# Editing a nanobody against a bacterial EVE domain-containing protein

The target is an EVE domain-containing protein from bacteria.

Target sequence: MAYFLAKTDPETYAIEQLEQEQRTTWDGVRNAQAVRFIQTMKPGDTMLIYHSMGGAALVGEARVISEPRPDEHDSKSWVVDVEFVRRFATPVTLREIKETHLFDDWSLIRQSRLSTMSVPEKFVEWLRAKHILEVR

Starting nanobody, numbered sequentially along the chain: EVQLVESGGGLVQPGGSLRLSCAASGGISGFHSMGWFRQAPGKEREFVAAIRWSDGRTAYADSVKGRFTISADNSKNTAYLQMNSLKPEDTAVYYCAKVGIVEATDWGQGTLVTVSS

Predicted structure:
Amino acid sequence: MAYFLAKTDPETYAIEQLEQEQRTTWDGVRNAQAVRFIQTMKPGDTMLIYHSMGGAALVGEARVISEPRPDEHDSKSWVVDVEFVRRFATPVTLREIKETHLFDDWSLIRQSRLSTMSVPEKFVEWLRAKHILEVR
Amino acid sequence: EVQLVESGGGLVQPGGSLRLSCAASGGISGFHSMGWFRQAPGKEREFVAAIRWSDGRTAYADSVKGRFTISADNSKNTAYLQMNSLKPEDTAVYYCAKVGIVEATDWGQGTLVTVSS
């Protein structure tokens, strides 16, 4: 099971919309590096949802429920299906993450424009220690 | 890939109305959502409204809520933006785009809306 982070602009698609829909096709990813991350996803993987505008923060969790596939309608894009898991009671802000100095080499910190990335195991452990993610 | 063509821009007095259209060449089968964005001179492009083709779900920027209405006619592969109670601050070039969950792409050419007395 792998963990990924995926960004969205809350003005166009917020965690509340994912919660209301329960399941959706996660689309609109065209950056080649981000597409490569989509292509590595498997059913059962976790997608941490990050709002990129209005207070840059992790806000919730979704689960990958399909194999990745090319977007039939956008030759530069790949998609996966996801389902809503939970909204975090308290968002985990980018400022908070940066202030730890534990994750300075992570793409979230180093590549502000990358919309999809893997999550380091140490970050998953950090979230579990904060009781944001369930211990497995 | 899809081509988007905007129409309906023009000059209107404050308090007036305009209806913009965005027609999708090649059909809507490539779209999760259609969105409208605008860019005023010297400002960054900003989100205005979006509609999801499958169920008609809409989203609006706070600055236009209650005044603008986005709608869709799937049989014509077209989205519409009804703009009421127009203000000088609404003056901008209006663009439509294919809106995925992550980002907007395949931008149209833009249509100018001028709100002036």

All structures and binding changes here are computed rather than measured, and reflect how a prediction model rates each variant's interface.

## Step 1: S29G and G100I

Given S29G in CDR1 and G100I in CDR3, the variant is expected to bind less well than its parent, the starting design. Originally, the S29 backbone hydrogen-bonds to target H73, and G100 grazes target D27 and G28. The variant cannot be placed reliably on the target. Isoleucine may crowd that loop, or glycine may loosen CDR1, but the effects cannot be separated. Neither edit is kept.

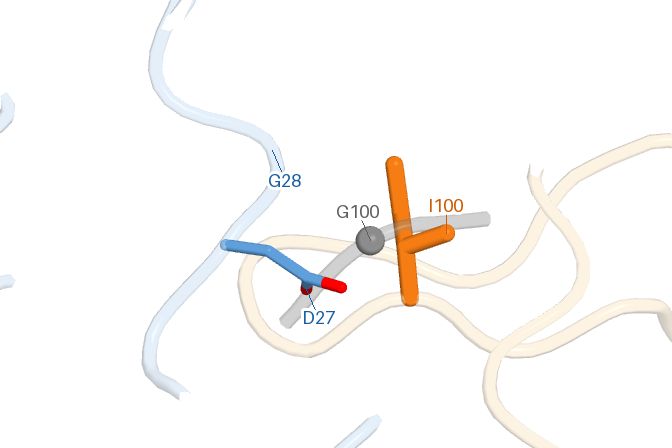
G100I beside target D27 and G28, with the old side chain in gray, the new one in orange and target residues in blue. Only one of the repeated predictions is pictured each time, with dashes for its possible hydrogen bonds; the text goes by what most predictions agree on, which may be fewer bonds.

## Step 2: E103D

Honestly, the E103D mutant looks like a setback in the prediction. E103, in CDR3, hydrogen-bonds to the backbone of target R30, whereas aspartate leaves the docking uncertain. The charge is unchanged and the side chain is one methylene shorter, so I suspect reach matters here. Glutamate stays.

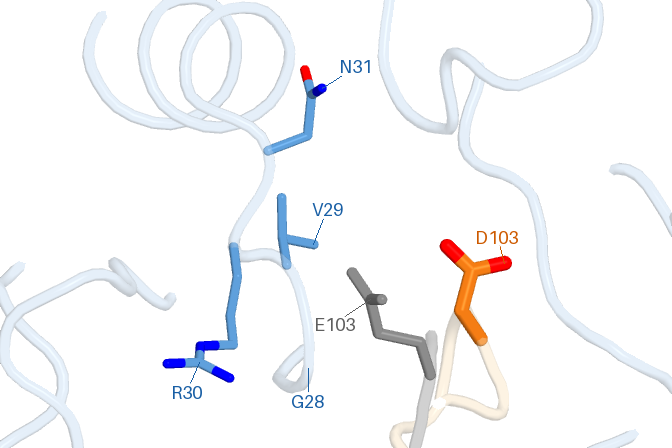
E103D next to target G28, V29, R30 and N31.

## Step 3: R52Y and R57Y

The way I see it, R52Y with R57Y is a predicted loss for binding. Both CDR2 arginines form salt bridges with target E21, and R57 also rests against target Q17 and hydrogen-bonds to Q20. The tyrosines yield no dependable complex. Removing positive charge opposite E21 is a plausible cause, though I cannot say which arginine matters more. Both are retained.

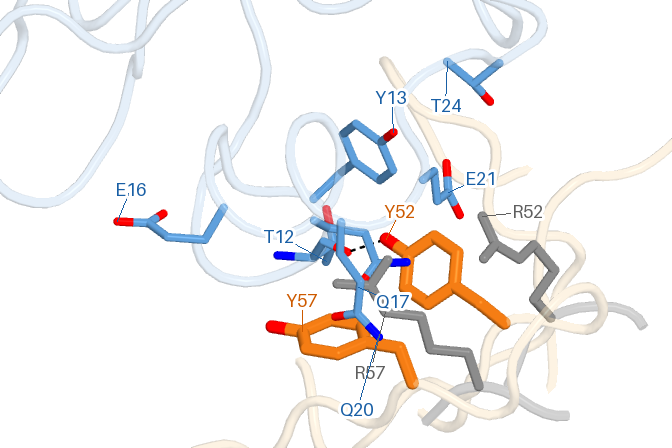
R52Y and R57Y among target residues including Q17, Q20 and E21.

## Step 4: T105E

The model says T105E weakens the interface. T105, in CDR3, lies against target R30, so a glutamate might seem a natural partner, but no trustworthy arrangement emerges. Binder D106 already pairs with R30 and sits near target D74, and another carboxylate may put too much negative charge in one place. The edit is dropped.

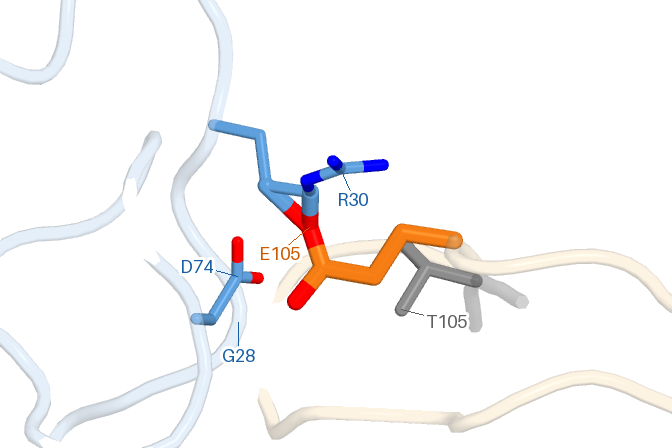
T105E with target G28, R30 and D74.

## Step 5: I101E

The predicted affinity with I101E trails that of the parent. This CDR3 isoleucine nestles against target Y13, T24 and W26, while its backbone hydrogen-bonds to target T8 and D27. With glutamate, the model cannot settle on a binding mode. Presumably a carboxylate gives up its water and gets little back from this largely aromatic patch. The parent stands.

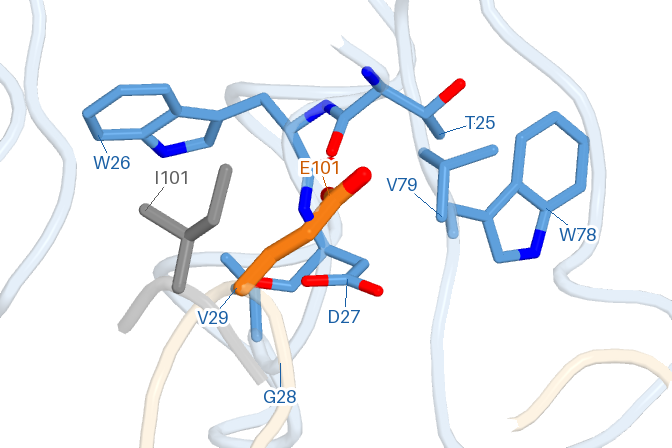
I101E laid onto the parent's pose, near target residues including W26, D27, W78 and V79.

## Step 6: I101T

Given I101T, the variant is expected to fall short of the parent in binding. Threonine keeps isoleucine's beta branch but is smaller and carries a hydroxyl. The complex is too uncertain to read contacts from, so I can only infer that target Y13 and W26 need more nonpolar surface than it offers. It is not adopted.

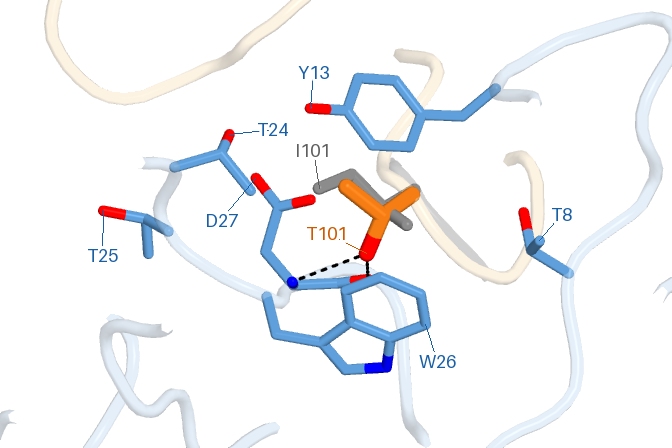
I101T facing target residues including Y13, T24 and W26.

## Step 7: I101L

Frankly, the modelled I101L mutant looks like a move backward. Leucine matches isoleucine in size and is similarly hydrophobic, yet it too leaves the nanobody without a convincing placement. Taken with glutamate and threonine, this suggests that the patch around target Y13 and W26 selects for shape as well as hydrophobicity. Isoleucine remains.

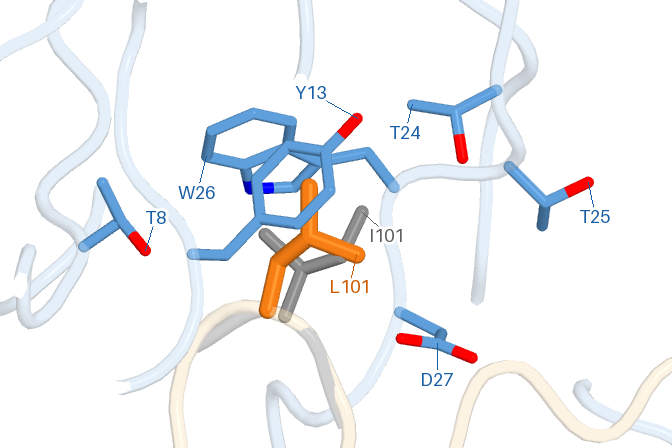
I101L with target T8, Y13 and T24 through D27.

## Step 8: S29H

As I read the prediction, S29H is a non-event for binding. Histidine makes the same hydrogen bond to target H73 as serine does. That bond comes from the binder's backbone, which probably explains why a much larger side chain makes little difference. The parent keeps S29.

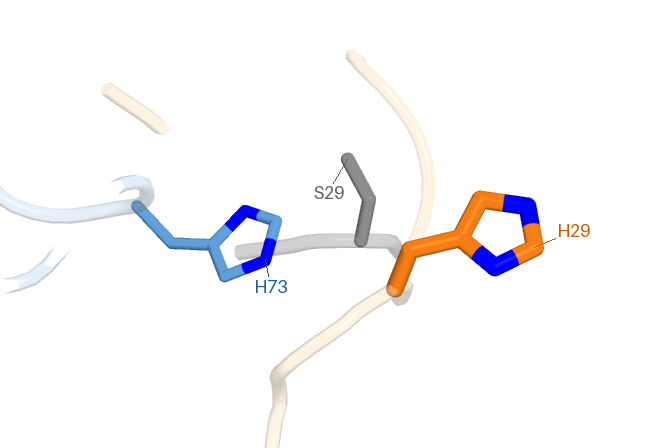
S29H beside target H73.

## Step 9: H32R

The model says H32R greatly strengthens the interface. In CDR1, H32 simply leans on target D27. Arginine forms a salt bridge with it and hydrogen-bonds to target T24 and the backbone of T25. A long side chain ending in a positive group rich in donors seems well matched to this cluster of acceptors.

Elsewhere, binder E103 gains packing against target R30 and a hydrogen bond to the N31 backbone, while binder V102 loses touch with target G28. The H32R variant becomes the parent.

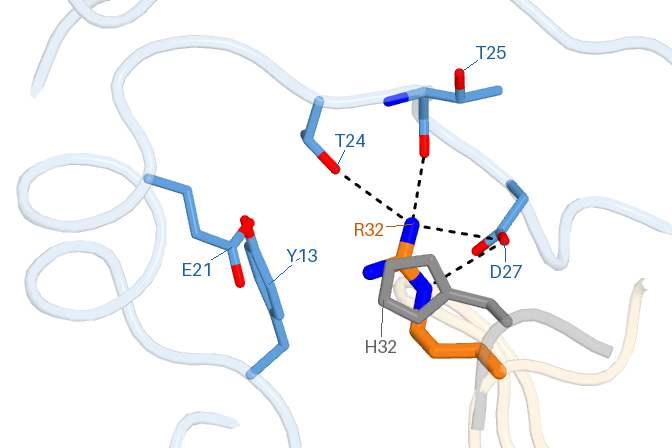
H32R with target Y13, E21, T24, T25 and D27.

## Step 10: R57F

The computed affinity with R57F about equals that of the parent. In this parent, R57's only steady contact is packing against target Q17, and phenylalanine supplies that too. Binder R32 picks up a salt bridge with target E21, and the I101 backbone loses its bond to target T8. Charge at position 57 therefore appears dispensable with R32 and R52 present, but the edit is not carried forward.

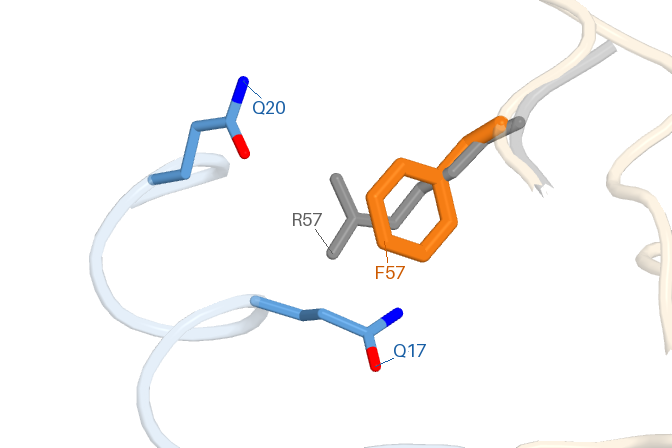
R57F alongside target Q17 and Q20.

## Step 11: R52H and G100N

Given R52H and G100N, the variant is expected to bind more weakly than the parent. Position 52 trades its salt bridge with target E21 for a hydrogen bond to Q17, and binder R57 takes up E21. N100 sits more closely against target D27 and G28 than glycine does, and binder V102 regains G28.

However, binder E103 loses its packing against target G28 and its bond to N31, and binder D106 loses its salt bridge with target R30. These losses may outweigh the gains, and either edit could be responsible. Both are discarded.

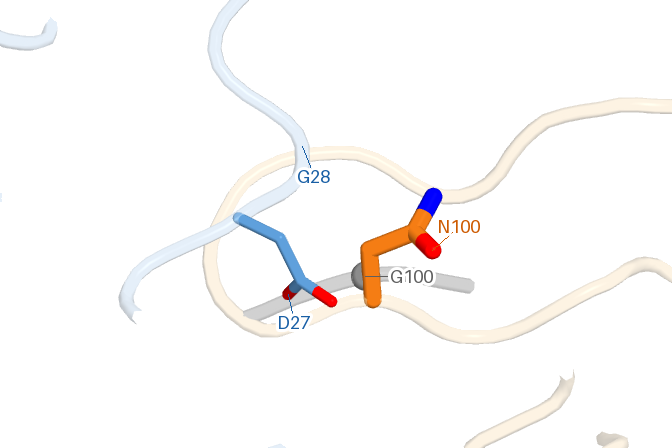
G100N next to target D27 and G28.

## Step 12: G30E

Honestly, the G30E mutant looks like a poorer binder in the model. G30, in CDR1, only brushes target H73, whereas glutamate packs against it, so the contacts do not explain the result. Perhaps the loop relies on glycine's backbone freedom. G30 stays.

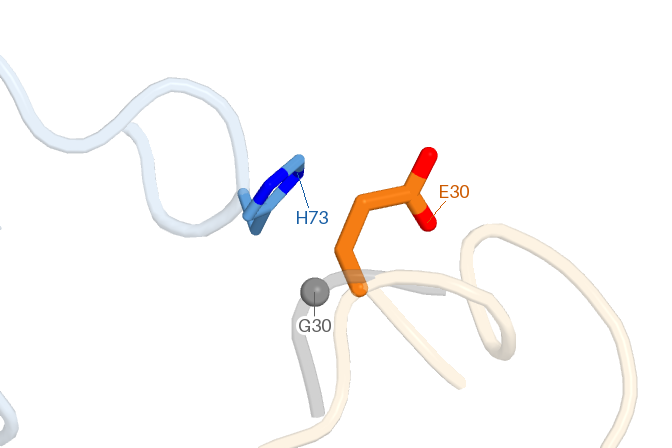
G30E near target H73.

## Step 13: G100P and T105S

The way I see it, G100P with T105S is a predicted gain for binding. Proline turns a glancing contact with target D27 and G28 into real packing, and serine lies against target R30 as threonine does. Binder R32 gains a salt bridge with target E21, and V102 meets target G28 again. Binder E103 gives up its packing against G28 and its bonds to the target backbone at R30 and N31.

Proline may hold CDR3 in a suitable conformation, but neither edit is tested alone, so the credit belongs to the pair. Both enter the parent.

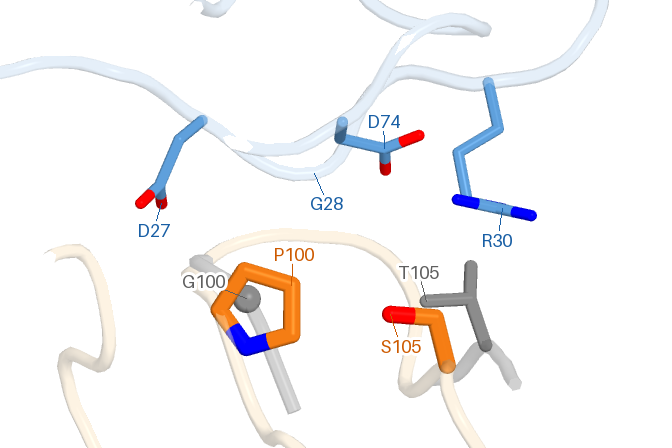
G100P and T105S with target D27, G28, R30 and D74.

## Step 14: V102F

The model says V102F severely weakens the interface. V102, in CDR3, fits against target W26, G28 and V29 and pairs backbone to backbone with D27. Phenylalanine keeps most of this and reaches target K7 and S115, but loses W26. The flanking main-chain bonds also go, from binder I101 to target D27 and from binder E103 to target G28. I infer that the ring pries the two backbones apart. Valine is retained.

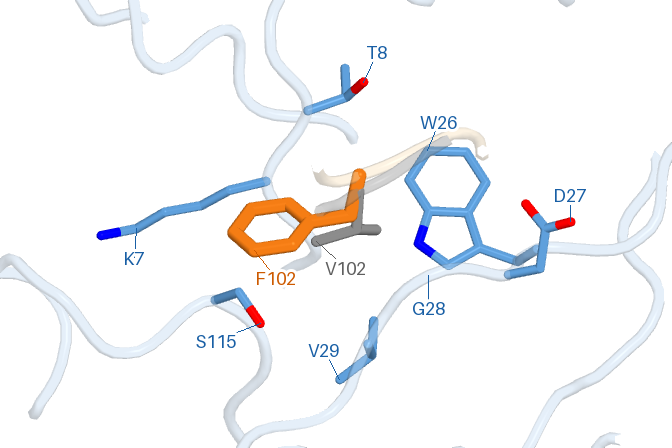
V102F among target residues including K7, W26, G28, V29 and S115.

## Step 15: M34T

The predicted affinity conferred by M34T exceeds that of the parent. Neither residue at this CDR1 position touches the target consistently, so the contacts offer no explanation. This side chain usually points into a nanobody's core, and threonine might adjust how the loops sit, but that is conjecture. M34T is carried forward.

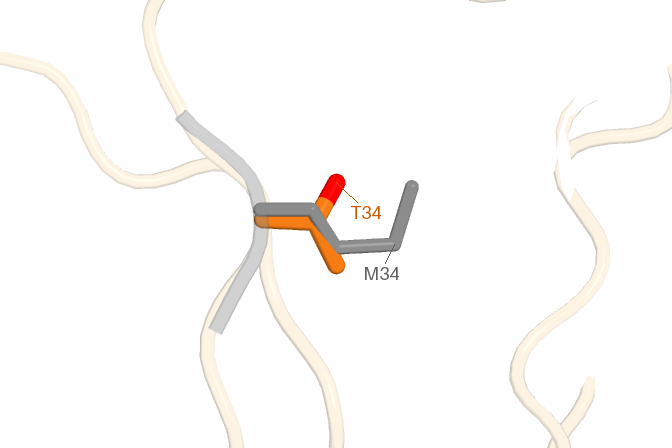
M34T, with no target residue close enough to be drawn.

## Step 16: K98A and V102A

Given K98A and V102A, both in CDR3, the variant is expected to fall far short of the parent in binding. A98 cannot make lysine's hydrogen bond to the backbone of target H73. A102 keeps its contacts with target D27, G28 and V29 but no longer reaches W26.

The nanobody shifts: its E103 moves from target R30 to S115, its R32 loses target E21, and its R57 leaves target Q17. Losing W26 echoes V102F, although the missing lysine may contribute as well. Neither edit is kept.

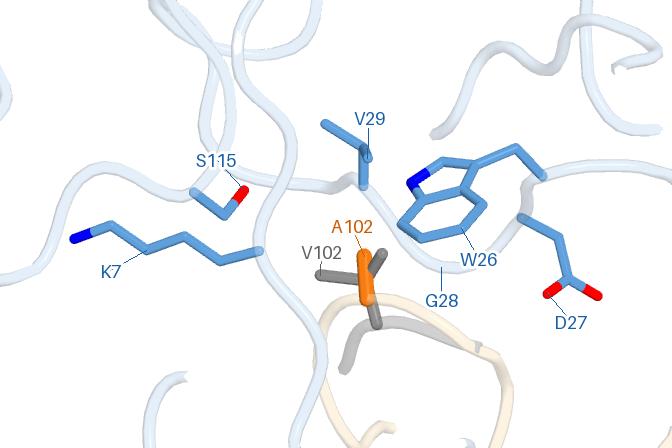
V102A with target K7, W26 through V29, and S115.

## Step 17: E103W

Frankly, the E103W mutant looks like a major setback for predicted binding. In the parent, E103 pairs its backbone with that of target G28 and lies against R30. Tryptophan produces no credible complex. Its rigid, uncharged ring may be too bulky to sit beside this loop, and the parent is unchanged.

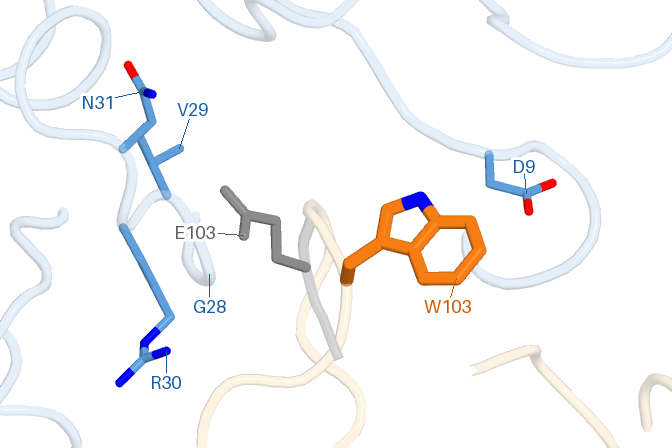
E103W beside target D9 and G28 through N31.

## Step 18: E103T

As I see it, E103T is a large loss for modelled binding. Threonine preserves the main-chain bond with target G28 and adds a side-chain bond to that same backbone, but the contact with target R30 disappears. Together with aspartate and tryptophan, this suggests a preference for a long, flexible, acidic side chain beside R30. Glutamate is kept.

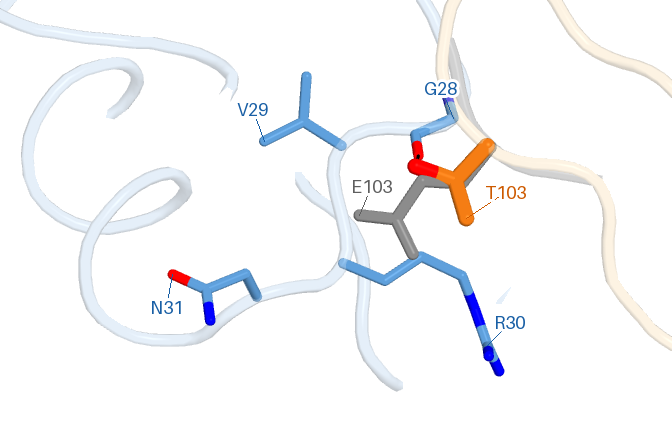
E103T with target G28, V29, R30 and N31.

## The final design

The best design carries H32R, M34T, G100P and T105S. It is predicted to bind far better than the starting nanobody, and its interface is modelled with confidence.

Final sequence: EVQLVESGGGLVQPGGSLRLSCAASGGISGFRSTGWFRQAPGKEREFVAAIRWSDGRTAYADSVKGRFTISADNSKNTAYLQMNSLKPEDTAVYYCAKVPIVEASDWGQGTLVTVSS

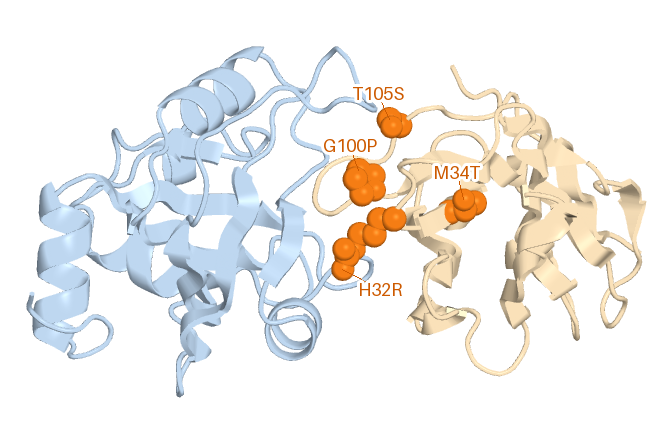
The whole final complex, with the target in pale blue, the binder in pale orange and the side chains changed by H32R, M34T, G100P and T105S as orange spheres.

## What this target wants from a binder

The predictions favor a CDR3 that runs backbone to backbone along target D27 and G28, with closely fitted side chains around it. That means isoleucine at 101 against target Y13 and W26, valine at 102 against W26, G28 and V29, and glutamate at 103 beside R30. Proline at 100 and serine at 105 are favored as a pair, and threonine at 34 helps without a steady contact.

They also favor positive charge facing target E21, supplied by arginines at 32 and 52, with R32 also bonding to target T24. Binder F47 rests on target E11 and T12, V99 on T12, and K98 bonds to the H73 backbone, though none of these three is tested alone. Position 29 tolerates histidine, and position 57 tolerates phenylalanine.

The models argue against extra bulk at 102, glutamate at 30 or 105, replacing both CDR2 arginines with tyrosine, and trimming K98 and V102 together. At 101 and 103, even the conservative changes to leucine and aspartate lower predicted binding.